# Side-chain changes in an antibody Fv directed at a bacterial glutamine amidotransferase

This site on a bacterial glutamine amidotransferase posed a problem of mixed chemistry. Its strands and loops placed nonpolar side chains among acidic and basic ones, so a binder had to cover greasy surface without leaving buried polar groups unpartnered. All structures and outcomes described here were computed rather than measured, and real binding may differ.

Target sequence: MLGICYGCQLLNVWRGGSLYQHLPDLEHVQLRHQRRQREESVPRHFVRIEPHSKLAQILGMEQTEVVSAHHQAIREPGKNLKVVACSPDSVVEAVEDPSLPFFIGVQWHPERDPDAPATRALFRAFVRACLEE

Starting Fv: VH: EVQLLESGGGLVQPGGSLRLSCAASGLTFDNYGMTWVRQAPGKGLEWVSGISGYGDYAYYADSVKGRFTISRDNSKNTLYLQMNSLRAEDTAVYYCAKDFFSITPIAYWGQGTLVTVSS VL: DIQMTQSPSSLSASVGDRVTITCRSSQGLSFFFAWYQQKPEKAPQSLIYAASILQSGVPSRFSGSGSGTDFTLTISNLQPEDFATYYCQQASSSTVTFGGGTKVEIK

The predicted pose of the binder on its target:
Amino acid sequence: MLGICYGCQLLNVWRGGSLYQHLPDLEHVQLRHQRRQREESVPRHFVRIEPHSKLAQILGMEQTEVVSAHHQAIREPGKNLKVVACSPDSVVEAVEDPSLPFFIGVQWHPERDPDAPATRALFRAFVRACLEE
Amino acid sequence: EVQLLESGGGLVQPGGSLRLSCAASGLTFDNYGMTWVRQAPGKGLEWVSGISGYGDYAYYADSVKGRFTISRDNSKNTLYLQMNSLRAEDTAVYYCAKDFFSITPIAYWGQGTLVTVSS
Amino acid sequence: DIQMTQSPSSLSASVGDRVTITCRSSQGLSFFFAWYQQKPEKAPQSLIYAASILQSGVPSRFSGSGSGTDFTLTISNLQPEDFATYYCQQASSSTVTFGGGTKVEIK
């Protein structure tokens, strides 16, 4: 299973986790995670990925720049979900269930950055997981 | 008020063992990564070990791999560092800190506990 | 491991001065980079995170800048309470590395 942006948040809530309702209300969250009103482009920021996670293995990397468009994020991960990526200002950017072959949620928008190596690696792994089960 | 209180330091002979504890209060413990940082007398800061918020991932500096083990008990809001096969170069003040590994320095630092390794 | 070369190792300055401390990494870093202040016989305190964001309660005379391999901490209008040792720190890899420190002393 792959959850993207809102889908990542849904995976978390279905597993009994919680969300921050409005990131700008958090004092430490100072990077732009969404476009301000009337801006032409969505913000980009880096994420760090836990080195031994399935996500890191899939992407072949421990950090990448991502396209961000959200004002909510995971607060408490749901049951059997492990946090595997974060932003420089401590926003959860990915979760996975390491007990399953492919169960990953990402908070960013890989579909808006189709030529990124991380995007290609992620969607290739998802298609392979779908073909094998 | 957020507090991190280290304990378990002391004098130990080379080859000996110690277990450090860090008691946390005034914060939600289980959502944050925790770390140990040490500082030898008159020297700079050296990262020792870090652990994820739910203990799933643990990381170590090369200088302590195989000798030190980081762990946490979220039900007790406590971080641990088991130090085995201690050497003179492990002599330092050991600080507990939070969110250090995830690099958002809304980290609180403890006051430190001194470990002295000498004959 | 990523090597962090911090310079200078010490400097002398007067109240009111502008001081600049640099940190250079052996590899390109994303913005997982921070600065700390440590006064004698005290634990370190967080100063700047994400390379340029001031920690809550830090005076605006502190600023951080840089990207890639070169990062700078600037203190404008140096105050008596700013005489301390400053450390840079990276966490862009599986390990964390500090710079060697910069002691800022009163002239």

Numbering ran sequentially along each chain, not by an antibody convention. Binder residues are marked heavy or light, and all others belong to the target. Each candidate was made from, and compared with, the working design, the best one up to that point.

## 1. Heavy G53H

With heavy G53H, predicted binding was far poorer. The CDR-H2 glycine had made no steady contact, and the histidine variant could not be placed reliably on the target, so contacts offered no explanation. The starting design was retained.

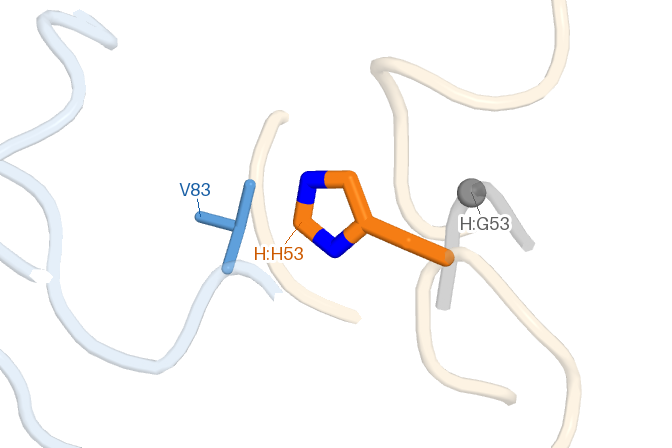
Heavy G53H near V83, with the old residue gray, the new one orange and the target blue. The close-ups each come from a single predicted structure, whose polar contacts are dashed; the text goes by what most predictions agree on, which may be fewer bonds.

## 2. Heavy I103G

Against the working design, the heavy I103G variant was predicted to bind more tightly, and it was carried forward. Neither residue at this CDR-H3 position touched the target consistently. Glycine may have relieved crowding or freed the loop backbone, although the contacts did not show this.

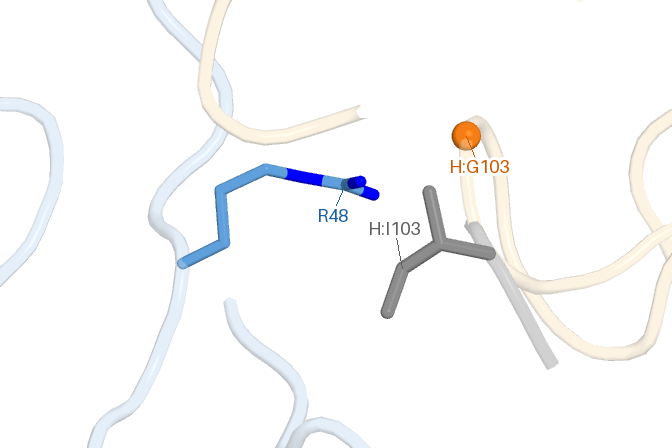
Heavy I103G near target R48, with the old binder laid onto the new pose.

## 3. Heavy G103S/light Y49D

The outcome for heavy G103S/light Y49D was a binder likely to be far looser, and it was discarded. Light Y49, a framework residue, had hydrogen-bonded to the H28 backbone and rested against H28 and D89, while heavy G103 had no stable partner. The variant gave no dependable pose. An aspartate repelled by D89, or a serine restricting CDR-H3, could have been responsible.

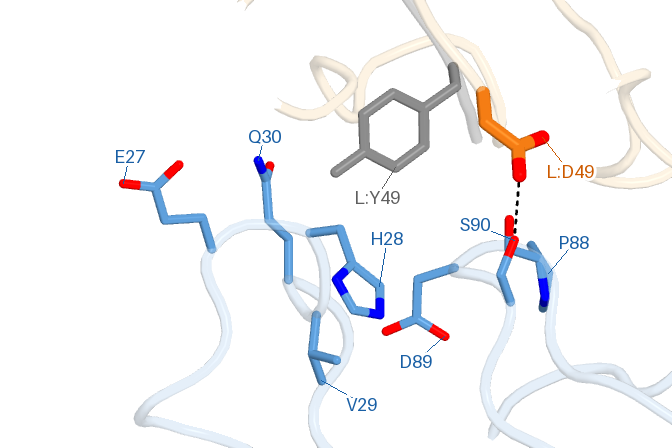
Light Y49D with target E27, H28, Q30 and D89.

## 4. Heavy F101M/light S92L

Heavy F101M/light S92L moved predicted binding up, and both changes were kept. In CDR-H3, methionine preserved the phenylalanine's contacts with E50 and the V83–C86 strand and also reached I49. In CDR-L3, leucine lay against Q63, and the backbone hydrogen bond at that position switched from Q63 to R48.

Nearby, heavy F100 met C86, heavy T104 met R48 and light F32 exchanged C86 for F46, while heavy Y54 left P77 and light S94 left P51. Flexible methionine may have fitted the strand better, and leucine may have added useful nonpolar surface, but neither was tested alone.

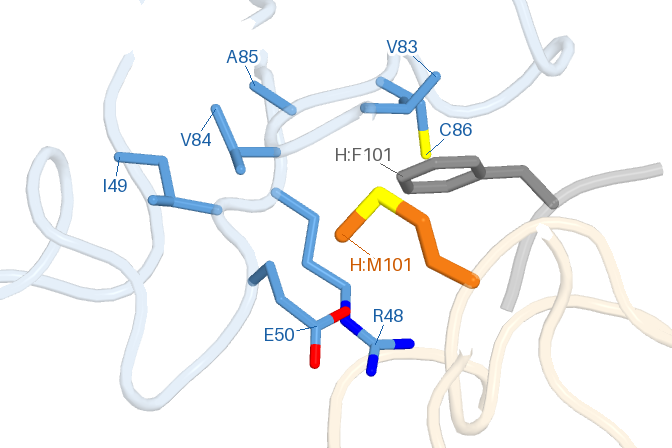
Heavy F101M with target I49, E50 and V83–C86.

## 5. Light I53F

With light I53F, binding was expected to be comparable, and the change was not adopted. Both side chains at this CDR-L2 position lay against Q30 and L31, so the larger ring found no new partner.

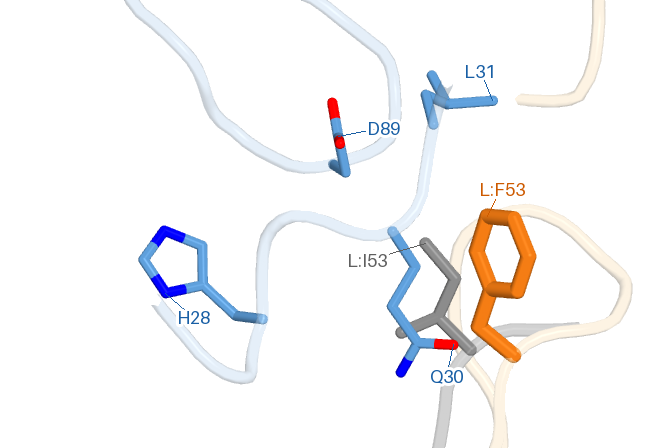
Light I53F with target H28, Q30, L31 and D89.

## 6. Heavy S102G/light I53F

The heavy S102G/light I53F variant and the working design were predicted to bind about equally, so neither change was kept. Heavy position 102 bonded to R48 through its backbone, which glycine could also do, and the phenylalanine again met Q30 and L31. Heavy N31 gained contacts with R75 and E76, whereas heavy M101 lost E50 and heavy T104 lost R48.

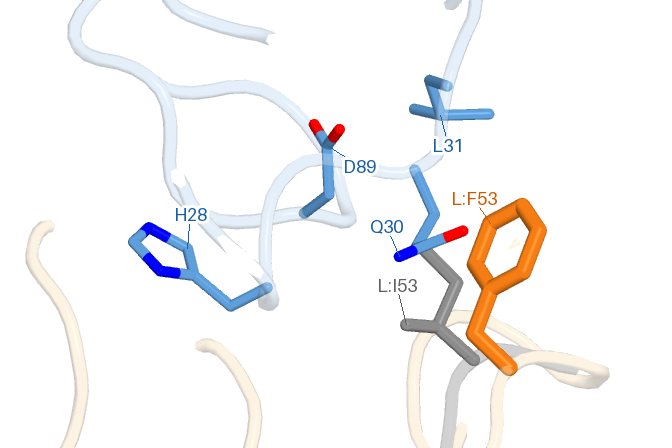
Light I53F beside target Q30 and L31.

## 7. Light L92H

Light L92H gave a binder likely to be looser, and leucine stayed. Histidine hydrogen-bonded to Q63 through both side chain and backbone but gave up the backbone bond to R48. Heavy G103 and heavy T104 also lost their hold on R48. New packing elsewhere apparently did not compensate, suggesting that enclosing this arginine mattered more than bonding to Q63.

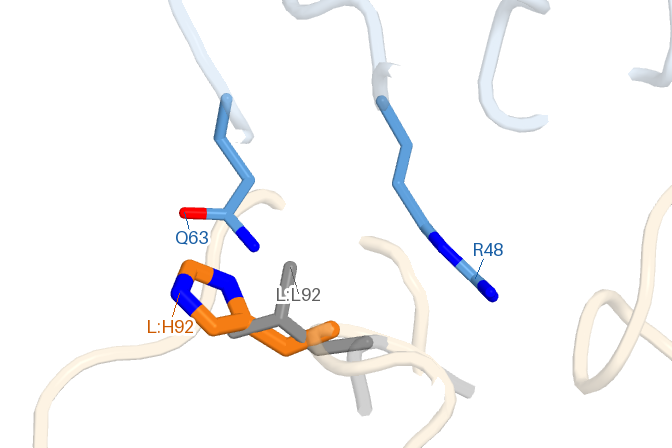
Light L92H with target R48 and Q63.

## 8. Heavy D30E/light A50L

Heavy D30E/light A50L sent predicted binding sharply down and was rejected. Heavy D30 in CDR-H1 had only grazed K82, and glutamate made no lasting contact. Light A50 in CDR-L2 had sat against P88, and leucine reached L31 as well. The added bulk may have crowded a space suited to alanine, but the two changes were not separated.

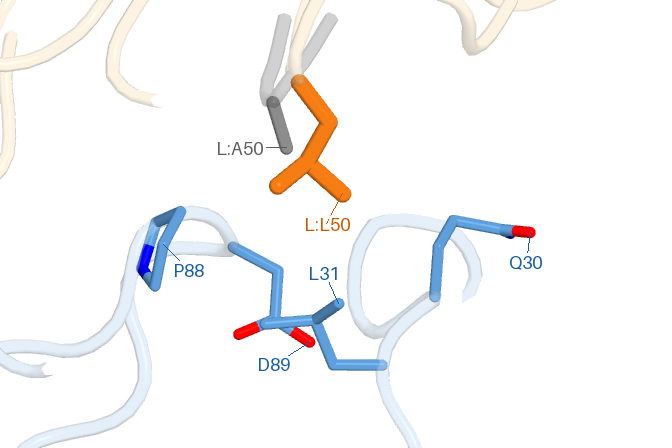
Light A50L with target Q30, L31, P88 and D89.

## 9. Heavy G53H/G55L

With heavy G53H/G55L, binding was predicted to be better, and the pair entered the working design. The two CDR-H2 glycines had offered only a faint touch on K82. Heavy H53 now lay against that lysine and hydrogen-bonded to the V83 backbone, while heavy L55 covered the nonpolar ring of P98. Heavy N31 gained a hydrogen bond to E76 and contact with P77, and heavy S52 bonded to E50.

The same histidine had fared far worse in candidate 1. Its value therefore seemed to depend on the neighboring leucine, the changes adopted in between, or both.

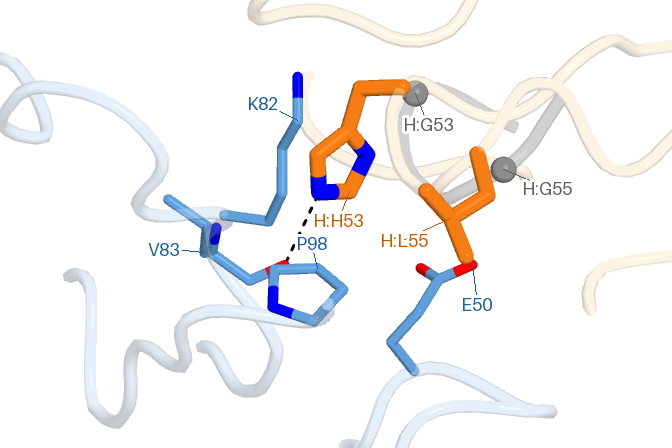
Heavy G53H/G55L with target E50, K82, V83 and P98.

## 10. Heavy Y59F/light S56Q

Compared with the working design, heavy Y59F/light S56Q was modelled as binding about the same and was set aside. Heavy Y59 had only brushed E50, P51 and H52, and phenylalanine settled against P51. Glutamine lost the marginal contact of light S56 with E27. Both positions appeared peripheral.

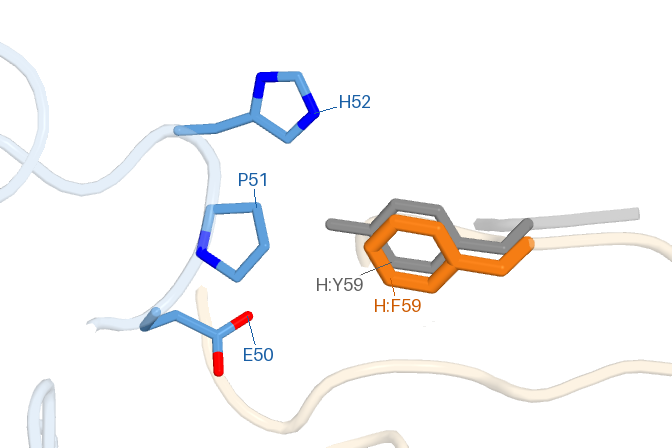
Heavy Y59F with target E50, P51 and H52.

## 11. Heavy S102G/light I53G

Heavy S102G/light I53G yielded a binder likely on par with the working design, which stood. The backbone bond from heavy position 102 to R48 again survived. Light G53 scarcely reached Q30, but light Y49 now packed against and hydrogen-bonded to that glutamine, perhaps offsetting the loss.

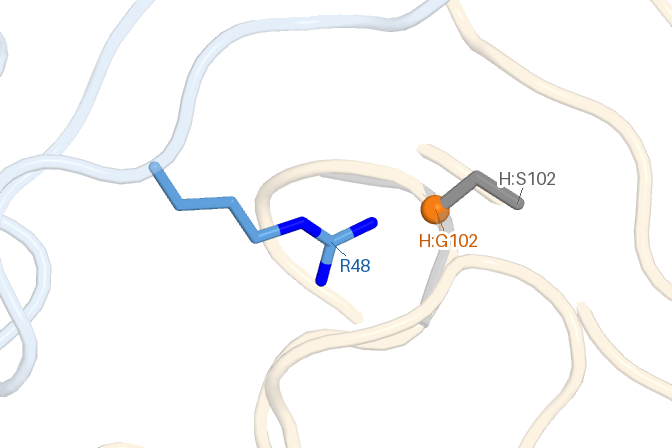
Heavy S102G with target R48.

## 12. Light Y49S/I53V

Light Y49S/I53V left predicted binding flat and was not retained. Serine lost the tyrosine's contacts with H28 and D89, while valine touched H28 as well as Q30. The tyrosine thus seemed dispensable here, so its loss alone was an unlikely explanation for candidate 3.

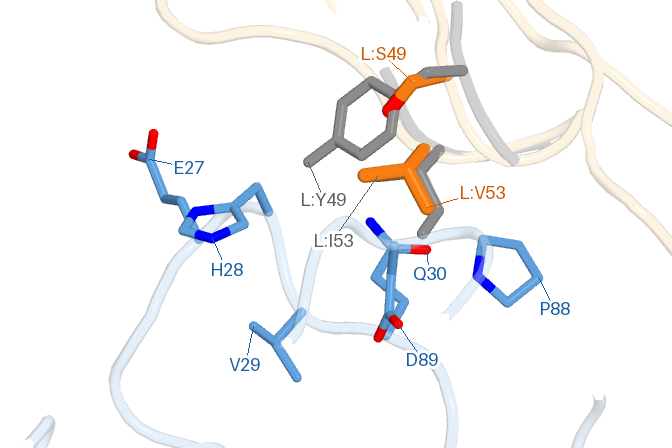
Light Y49S/I53V with target H28, Q30 and D89.

## 13. Heavy H53D/Y54L

With heavy H53D/Y54L, binding was expected to be poorer, and the pair was dropped. Aspartate only skimmed K82 and V83 and lost the bond to the V83 backbone, despite a charge complementary to the lysine. Heavy Y54 had touched E50, H52, S53, K82, V84, E96 and P98 and hydrogen-bonded to E96. Leucine gave up H52, V84 and E96, and heavy N31 lost its bond to E76. Either change could have carried the cost.

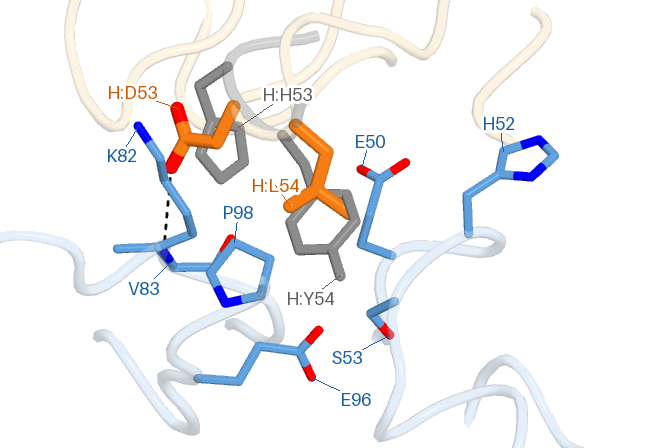
Heavy H53D/Y54L with target H52, K82, V83, E96 and P98.

## 14. Light S30Y/I53Q

The light S30Y/I53Q variant roughly matched the working design in computed binding and did not replace it. In CDR-L1, tyrosine kept the serine's contact with F46 but lost its hydrogen bond to Q63. Light Q53 no longer held Q30. Neither lost interaction appeared essential.

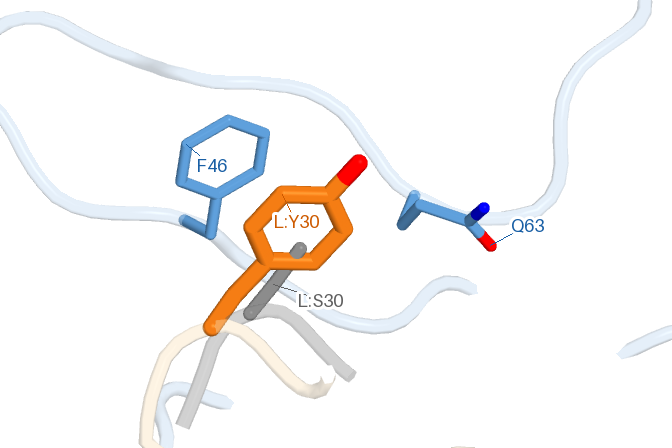
Light S30Y with target F46 and Q63.

## 15. Heavy Y54W/light S93R

Heavy Y54W/light S93R produced a binder likely to be looser and was not kept. Tryptophan touched the same residues as tyrosine but lacked the hydrogen bond to E96. Light S93 had grazed R48, and arginine made only glancing contact with R48, E62 and Q63. Loss of the E96 bond, shared with candidate 13, was a plausible cause, although positive charge near R48 could also have contributed.

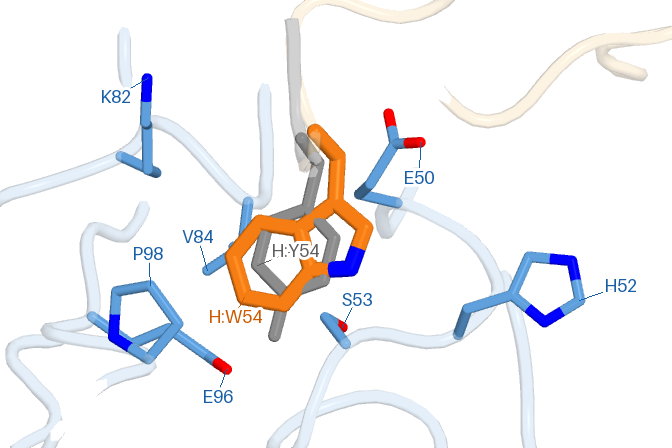
Heavy Y54W with target E50, H52, K82, V84, E96 and P98.

## 16. Heavy L55I/light S30G

Heavy L55I/light S30G brought predicted binding down and was rejected. Isoleucine, which branches closer to the backbone than leucine, left P98 and merely brushed H52. Glycine lost the contacts of light S30 with F46 and Q63, and the bond from heavy S52 to E50 disappeared. Reduced packing on either chain may have explained the decline.

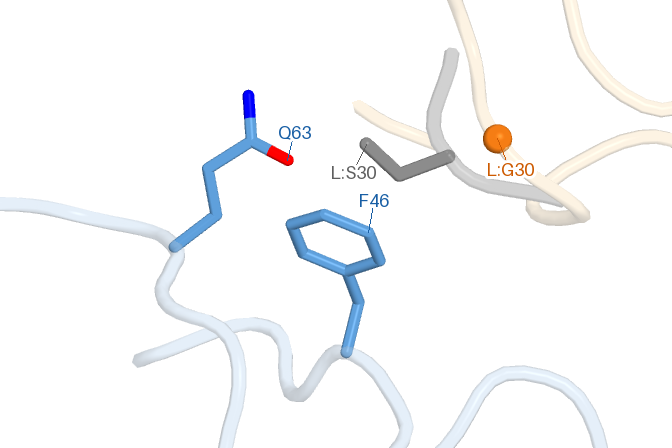
Light S30G with target F46 and Q63.

## Resulting design and preferences of the site

The best design overall was candidate 9, carrying heavy G53H/G55L/F101M/I103G and light S92L. It was predicted to bind far better than the starting Fv, with a confidently modelled interface.

Final Fv: VH: EVQLLESGGGLVQPGGSLRLSCAASGLTFDNYGMTWVRQAPGKGLEWVSGISHYLDYAYYADSVKGRFTISRDNSKNTLYLQMNSLRAEDTAVYYCAKDFMSGTPIAYWGQGTLVTVSS VL: DIQMTQSPSSLSASVGDRVTITCRSSQGLSFFFAWYQQKPEKAPQSLIYAASILQSGVPSRFSGSGSGTDFTLTISNLQPEDFATYYCQQALSSTVTFGGGTKVEIK

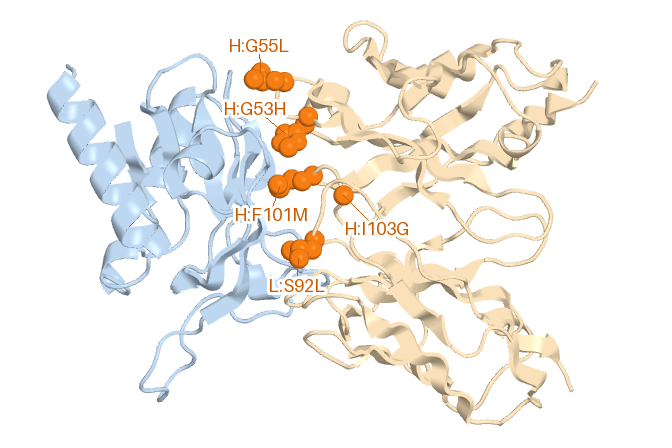
The final complex, with the target pale blue, the binder pale orange and side chains that differ from the start as orange spheres.

The predictions favored a CDR-H2 that filled the surface around K82, E96 and P98. Histidine at heavy 53 bonded to the V83 backbone, tyrosine at heavy 54 offered its hydroxyl to E96, and leucine at heavy 55 covered P98. In CDR-H3, they favored glycine at heavy 103 and nonpolar packing near C86 from heavy F100 and heavy M101, the latter adopted together with light L92. Target R48 was held largely by backbone groups at heavy 102 and 103 and light 91 and 92, while the rings of light F31 and light F32 covered F46 and P88.

Light 53 tolerated varied side chains without predicted gain, and heavy 102 accepted glycine. The predictions disfavored histidine at light 92, and histidine at heavy 53 introduced alone into the starting design. Less certainly, because the changes came in pairs, they argued against acid at light 49 or heavy 53, bulk at light 50, arginine at light 93, glycine at light 30, and replacement of heavy Y54, heavy L55 or heavy G103.